Substitutions in a minibinder designed against a Motilimonas DUF3293 protein

An arginine, long in reach and positively charged, stood at the start of a helix in the chosen site on the target, a DUF3293 domain-containing protein from Motilimonas. Just before it lay a loop bearing an isoleucine and a valine, and the target's N-terminal segment formed another part of the site. The binder was an 81-residue miniprotein with three helices.

Target sequence: MSKLQHSLWLAYQQTYFQWCQSKLHAPRFVIVTAYNPKGIVQPRYANRLAHQRLLRYLRIHRKMFSCLSGMSADGSYTELSVAVACSVREGKYIGWQFKQNAIYWIKDDQLFLESVLMGSGLAHLGLFSARCLAN

Starting binder sequence: SPNSPLTPADRREIEAVMRKVSGNIADTKRALARMKAGDQATTRFVMGDEDASDDEKIAEVERQLAKIERHLRFLEALYAQ

Backbone model:
């Protein structure tokens, strides 16, 4: 990992979530965003267009998904994201297609951060439910 | 490691990202200036057909600009290490 990548990796470990829609009721799912490819902050319109491309991709491939936000603990950084009922391998492929540095995946409420573009990396972040903010 | 000095490759990577972020700031400032001048095509492109006033749409773009500018300040701080 480069110095910049390591800084982003640490920041990604502090992410909280908030459901925008009904929860996805699956024992395994992946959380992926199309926002800010490679960690480069984009204008709102570019991120909104990228998010719509992700939703179209998921619909064309008939994935079960629900929308949520990923955010920093203080709320200063927010990204529209999607929880997708798919394998970790498929989630990493989607992340790669949308040039995402990393994805999250959940197995039986255990939250993991997995590197996509930053070399090898896996972090266990505890319980996903502990990172979910009330609506 | 967070305590390792920046390599020349680290500096080149951070510089490249700062240039891209600075470009995004400039694009956002240009869009904002057009919106403030009443350019409805720009306002629709940036904000869509949201049921908000032009003043509310301008305020949202100003918040987005501040977010991108905070990211540049973070990169500058990292580069200065």

All structures and binding effects described here were computed rather than measured. Each candidate was made from, and compared with, the best design up to that point, called the working design.

1. Put simply, E to R at position 50 left predicted binding about where it was. Binder E50, in a loop, had formed a salt bridge with target R44, and arginine placed a like charge there instead. New backbone hydrogen bonds from binder F45 and V46 to target R48 may have compensated, or the bridge may have mattered little. The starting design was retained.

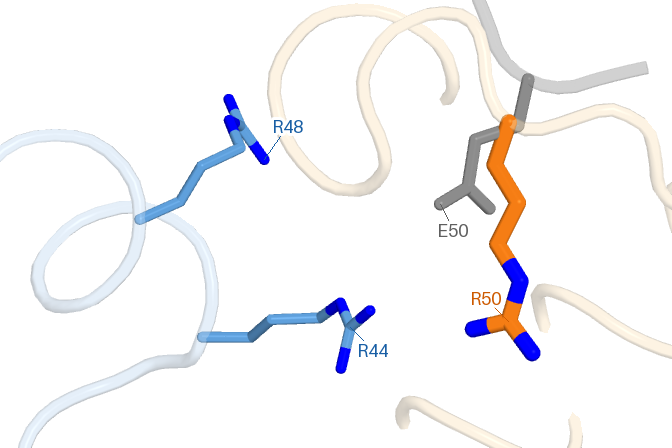
E to R at position 50 near target R44 and R48, with the old side chain in gray, the new one in orange and target residues in blue. Each close-up shows one of several predicted models, with close polar atoms joined by dashes; the text counts only contacts that most of the models share.

2. With V to M at position 17 and E to Q at position 50, the binder was predicted to bind less tightly. Methionine, in helix 1, kept valine's contacts with target L4 and I40, while neutral glutamine only grazed target R44. Binder D10 also stopped resting against target K3. Since charge reversal at position 50 had been tolerated, the longer methionine was the likelier cause, though it was not tested alone. Neither substitution was kept.

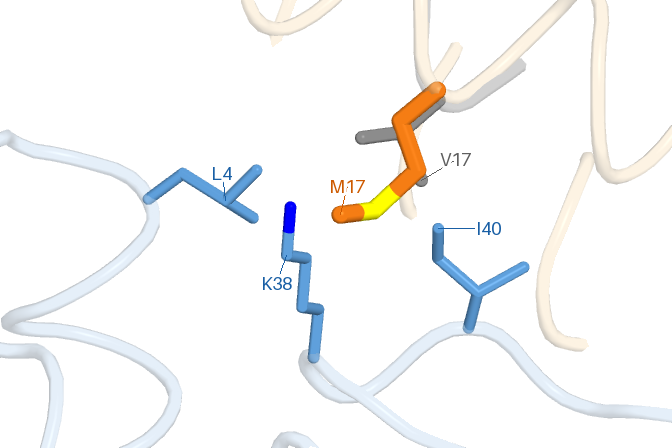
V to M at position 17, with target L4, K38 and I40.

3. For L to K at position 6, I to V at position 14, V to A at position 46 and F to Y at position 74, the computed verdict was much worse. No reliable placement on the target emerged. Binder L6 had lain against target K3 and binder F74 against target S7, while positions 14 and 46 were marginal to the interface. Lysine might have repelled target K3, and the smaller side chains might have loosened the fold, but the causes could not be separated. The candidate was discarded.

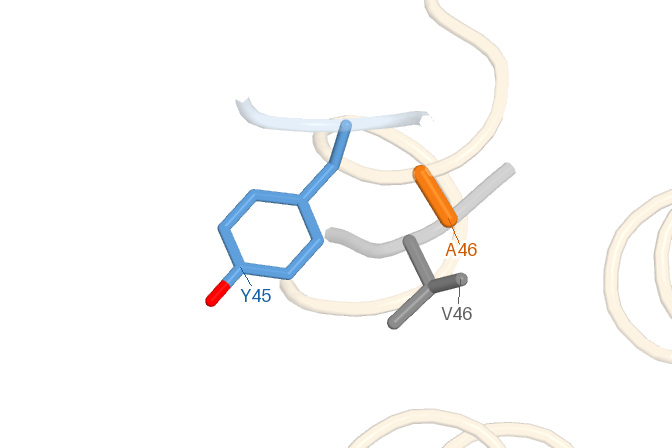
V to A at position 46, with target Y45.

4. The form carrying D to E at position 10, V to R at position 17, K to R at position 36 and M to F at position 47 gripped the target less tightly in the model. Binder E10 still hydrogen bonded to the backbone of target K3, and binder R17 kept valine's contacts while reaching the backbone of target K38. Binder F47 lay against target R44 as methionine had, and position 36 stayed clear of the interface. However, binder E13 lost its hold on target S2 and L4, perhaps displaced by its longer neighbours in helix 1. The set was dropped.

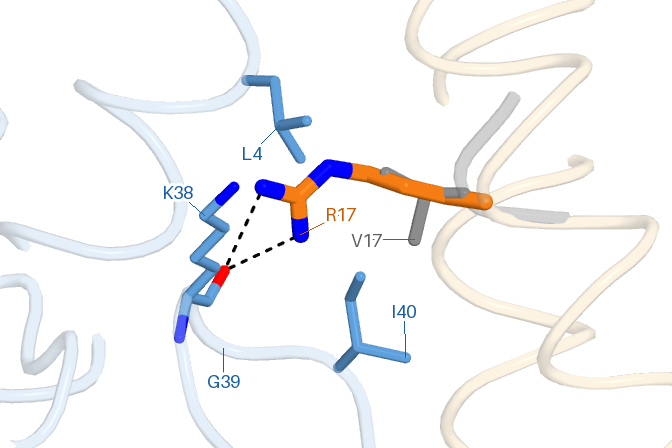
V to R at position 17, with target L4, K38, G39 and I40.

5. The next substitution was H to F at position 71, and predicted binding improved. Histidine, in helix 3, had contacted target V41, whereas phenylalanine covered target I40 as well. A wholly nonpolar ring probably suited these greasy side chains better than a polar one. Binder F45 also gained a backbone hydrogen bond to target R48. This candidate became the working design.

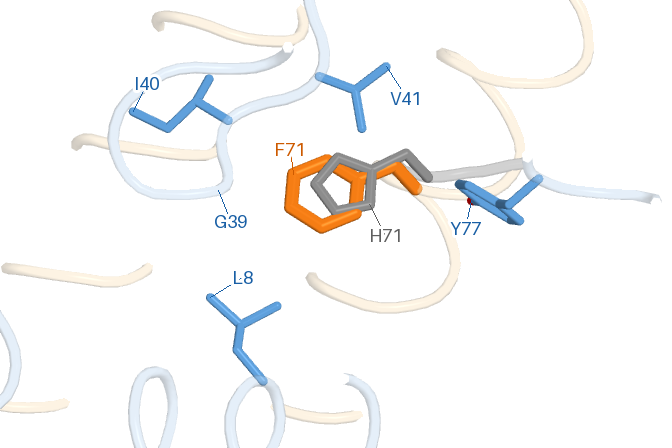
H to F at position 71, with target L8, I40, V41 and Y77.

6. Given D to Q at position 10 and K to R at position 20, the candidate was expected to bind far more weakly than the working design. Aspartate had nestled against target K3 and hydrogen bonded to its backbone, but glutamine scarcely reached it. Arginine largely gave up lysine's contact with target I40, and binder E13 slipped off target L4. Helix 1 thus seemed to loosen at both ends of its contact surface, and neither substitution was kept.

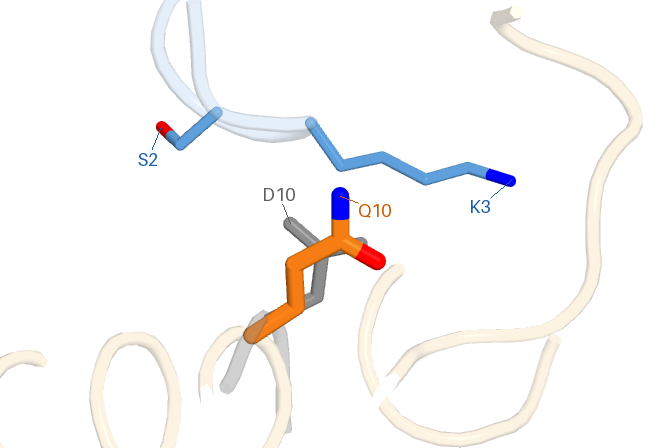
D to Q at position 10, with target S2 and K3.

7. In short, E to A at position 13 made the modelled binder hold the target far less tightly. Glutamate had hydrogen bonded to target S2 and laid its side chain along target L4. Alanine, short and unable to form side-chain hydrogen bonds, did neither. As the sole substitution, it marked binder E13 as a likely anchor, and glutamate was retained.

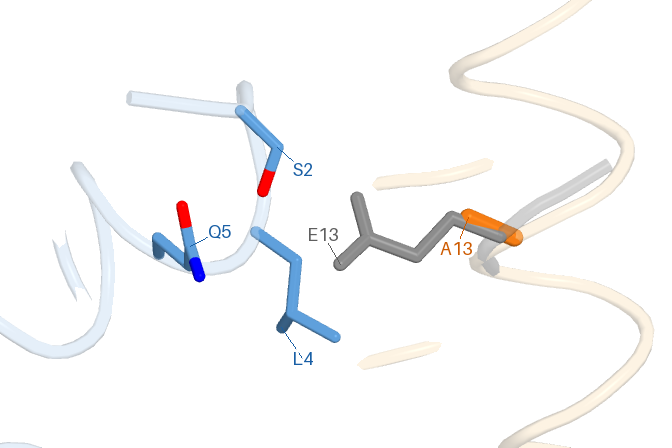
E to A at position 13, with target S2, L4 and Q5.

8. With F to D at position 45, the binder appeared in the prediction to bind less tightly. Phenylalanine, in helix 2, had rested against target Y45 and made a backbone hydrogen bond to target R48. Aspartate lost the bond and hardly met the tyrosine. Ring-to-ring contact apparently offered more here than a negative charge near an arginine, and phenylalanine stayed.

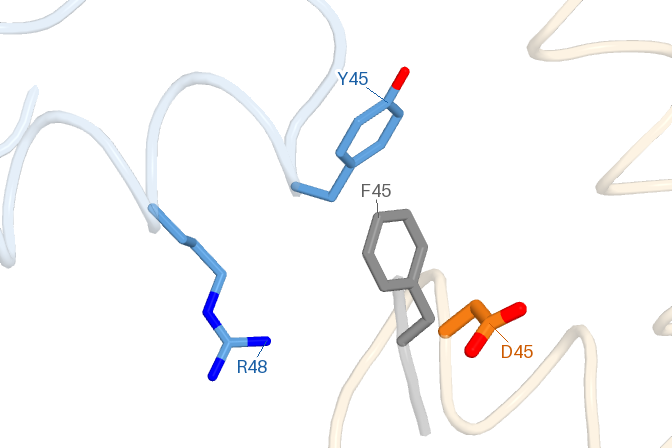
F to D at position 45, with target Y45 and R48.

9. For E to N at position 60, the computed verdict was no real difference. Glutamate, in helix 3, had lain against target R44 in a salt bridge, while asparagine made only a glancing contact. Binder Q64 gained a hydrogen bond to that arginine's backbone, which may have offset the loss. The working design kept E60.

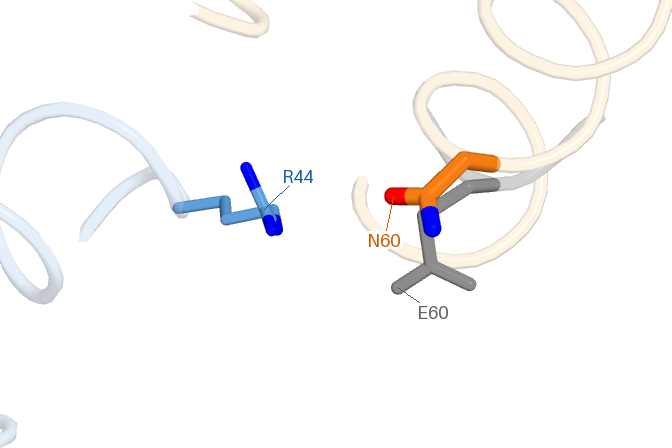
E to N at position 60, with target R44.

10. The form with M to F at position 47 and Q to H at position 64 was predicted to grip the target more tightly. Phenylalanine took over methionine's contact with target R44, offering a flat ring that can suit arginine. Glutamine had rested on target R44, whereas histidine also met target P43 and hydrogen bonded to the backbone of target Q42 and R44. Binder V46 gained a backbone hydrogen bond to target R48. Both substitutions were carried forward, with the credit undivided.

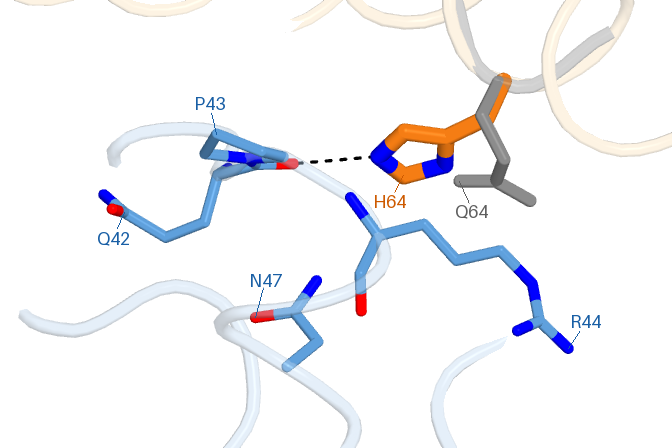
Q to H at position 64, with target Q42, P43, R44 and N47.

11. The substitution examined next was V to R at position 21, and predicted binding worsened sharply. Valine, in helix 1, had only brushed target I40, yet with arginine no dependable complex was obtained. A long, charged side chain may have found no room beside this nonpolar loop. Valine was retained.

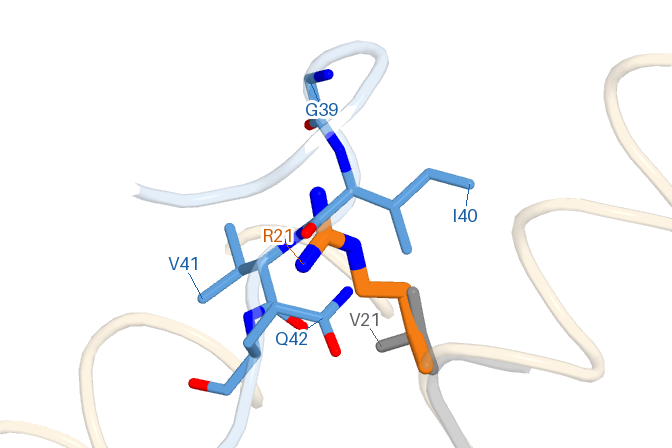
V to R at position 21, laid onto the earlier design's pose, with target G39, I40, V41 and Q42.

12. Given P to F at position 2 and I to T at position 68, the candidate was expected to fall short of the working design. Proline, in the binder's opening loop, had made a backbone hydrogen bond to target K3, which phenylalanine barely approached. Threonine still met target V41, though with a smaller, more polar surface. Despite some new contacts elsewhere, binder V17 left target L4, binder K20 left target I40 and binder F45 lost its bond to target R48, suggesting a shifted fit. The pair was dropped.

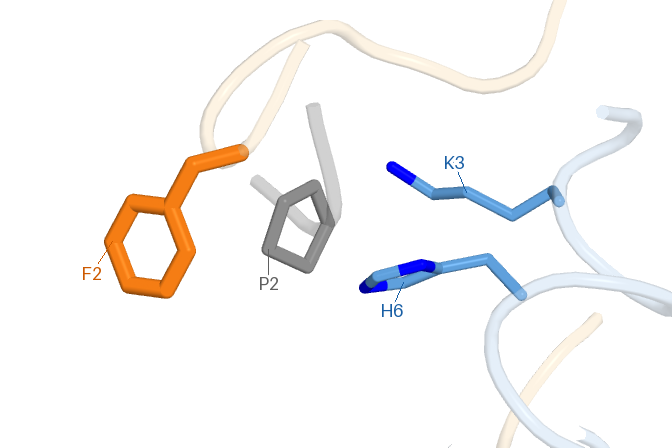
P to F at position 2, with target K3 and H6.

13. Put simply, E to W at position 50 with E to N at position 60 made predicted binding much weaker. Both salt bridges to target R44 disappeared. Tryptophan found no lasting contact, although asparagine touched and hydrogen bonded to the arginine. Each acid had been dispensable singly in earlier backgrounds, so target R44 may have needed at least one acidic partner, or tryptophan itself may have been disruptive. Both glutamates stayed.

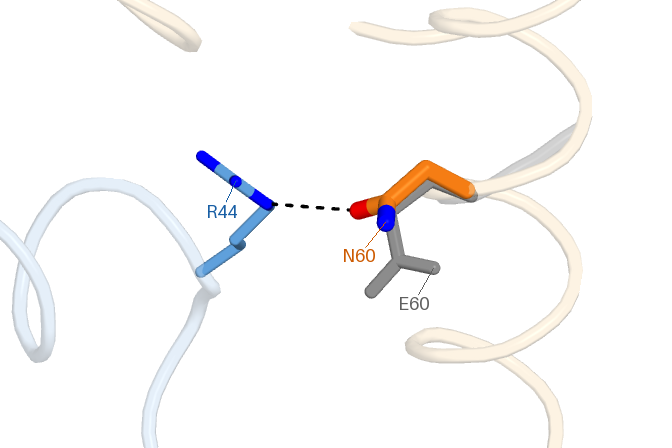
E to N at position 60, with target R44.

14. With S to N at position 1 and H to Q at position 64, the modelled binder held the target about as tightly. Position 1 only skimmed target K3 in either form. Glutamine kept the hydrogen bond to the backbone of target Q42 and the contact with target R44, but lost histidine's other interactions. Histidine therefore seemed replaceable, which cautioned against crediting it alone for candidate 10. The working design was unchanged.

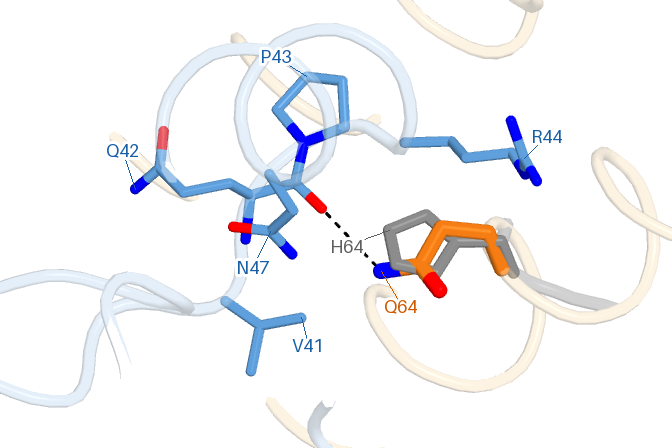
H to Q at position 64, with target Q42, P43 and R44.

15. For I to V at position 68 and F to M at position 71, the computed verdict was much worse. Both original side chains had pressed against target V41, and the candidate could not be placed on the target with confidence. Shortening one and removing the other's ring plausibly left this patch poorly covered. Neither substitution was kept.

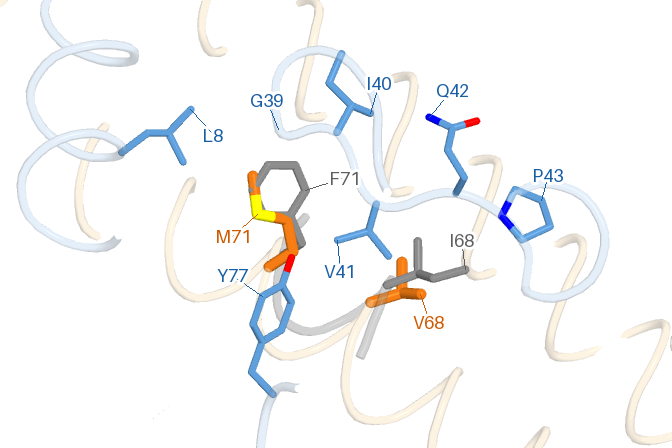
F to M at position 71 and I to V at position 68, with target L8, I40, V41 and Y77.

16. The form combining S to G at position 4, K to E at position 20, V to E at position 61 and K to F at position 67 gripped the target more tightly in the prediction. Glycine preserved a backbone hydrogen bond to target K3, and binder E20 stayed against target I40 while adding a hydrogen bond to target Q42. Position 61, previously out of contact, now formed a salt bridge with target R44, although binder E50 lost its own and binder H64 lost its bond to that arginine's backbone. Phenylalanine settled against target V41 and Y77, where lysine had only skirted the tyrosine's loop. Added nonpolar cover and polar pairing may both have helped, and all four substitutions were carried forward.

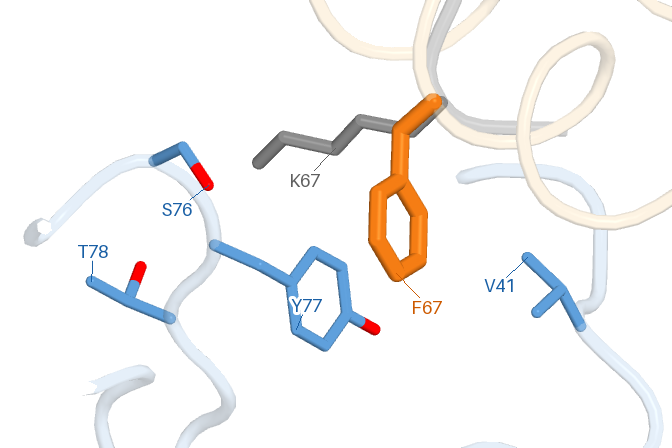
K to F at position 67, with target V41, S76, Y77 and T78.

17. The substitutions that followed were N to Q at position 24 and L to N at position 75, and predicted binding fell steeply. Binder N24 had hydrogen bonded to the backbone of target V41 and touched target P43, while binder L75 had lain against target L4. No trustworthy arrangement of the complex was found. Glutamine may have been too long for that bond, or asparagine too polar for the leucine contact. The pair was rejected.

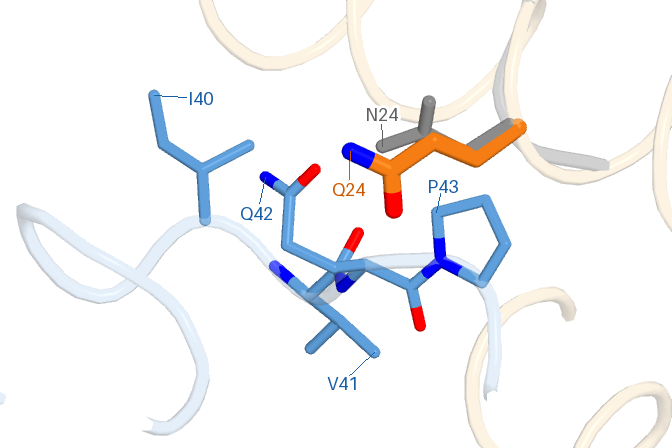
N to Q at position 24, laid onto the earlier design's pose, with target I40, V41, Q42 and P43.

18. Given E to V at position 13, H to L at position 64, F to L at position 71 and L to E at position 78, the candidate was expected to bind less well than the working design. Valine lost glutamate's contacts with target S2 and L4, echoing candidate 7, and binder E78 lost leucine's contacts with target K3 and L4. Binder L64 still met target P43 and R44 but could not hydrogen bond through its side chain, while binder L71 remained on target V41. Binder D10 and F74 also lost contacts, so the damage seemed to centre on the target's N-terminal segment. The set was discarded.

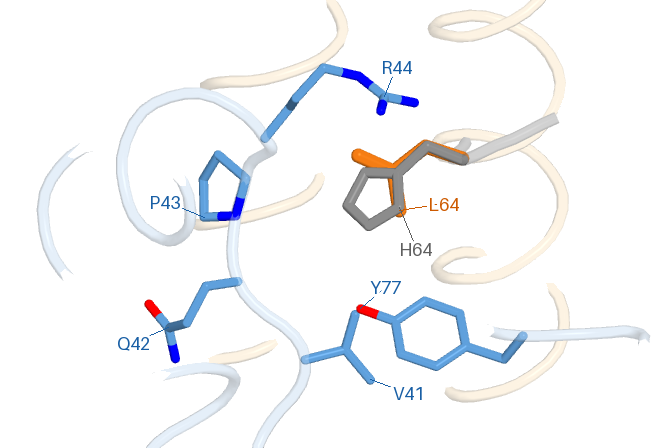
H to L at position 64, with target V41, Q42, P43 and R44.

Candidate 16 was the best design overall, with a confidently modelled interface and far better predicted binding than the start. It carried the substitutions of candidates 5, 10 and 16, giving binder G4, E20, F47, E61, H64, F67 and F71.

Final binder sequence: SPNGPLTPADRREIEAVMREVSGNIADTKRALARMKAGDQATTRFVFGDEDASDDEKIAEEERHLAFIERFLRFLEALYAQ

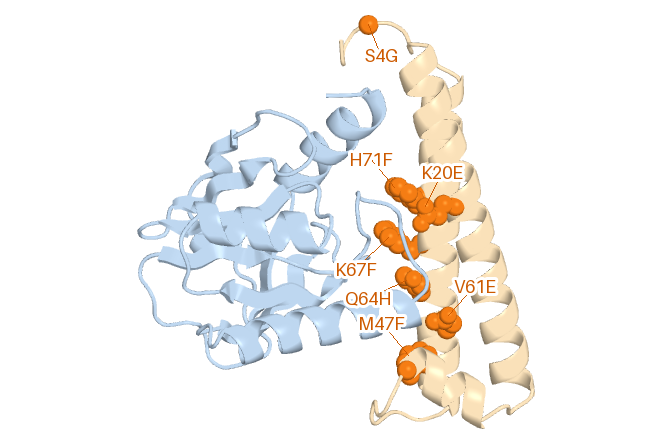
The whole final complex, with the target in pale blue, the binder in pale orange and side chains that differ from the start as orange spheres.

The predictions favored a binder that engaged three parts of this target. At target S2, K3 and L4, they favored acidic hydrogen bonding side chains at binder positions 10 and 13, especially E13, with nonpolar support from V17, F74, L75 and L78. Along the target loop from I40 to P43, they favored nonpolar cover from binder F67, I68 and F71, flanked by hydrogen bonds from E20, N24 and histidine or glutamine at position 64. Around target R44 and Y45, they favored rings at binder positions 45 and 47 and an acidic partner for the arginine, finally supplied by E60 and E61.

They disfavored shortening binder E13, replacing the ring at position 45 with aspartate and putting arginine at position 21. Less certainly, because these substitutions came in groups, they also argued against longer side chains at position 17, thinner cover over target V41, polar replacements for the leucines facing target L4, and leaving target R44 without a salt bridge.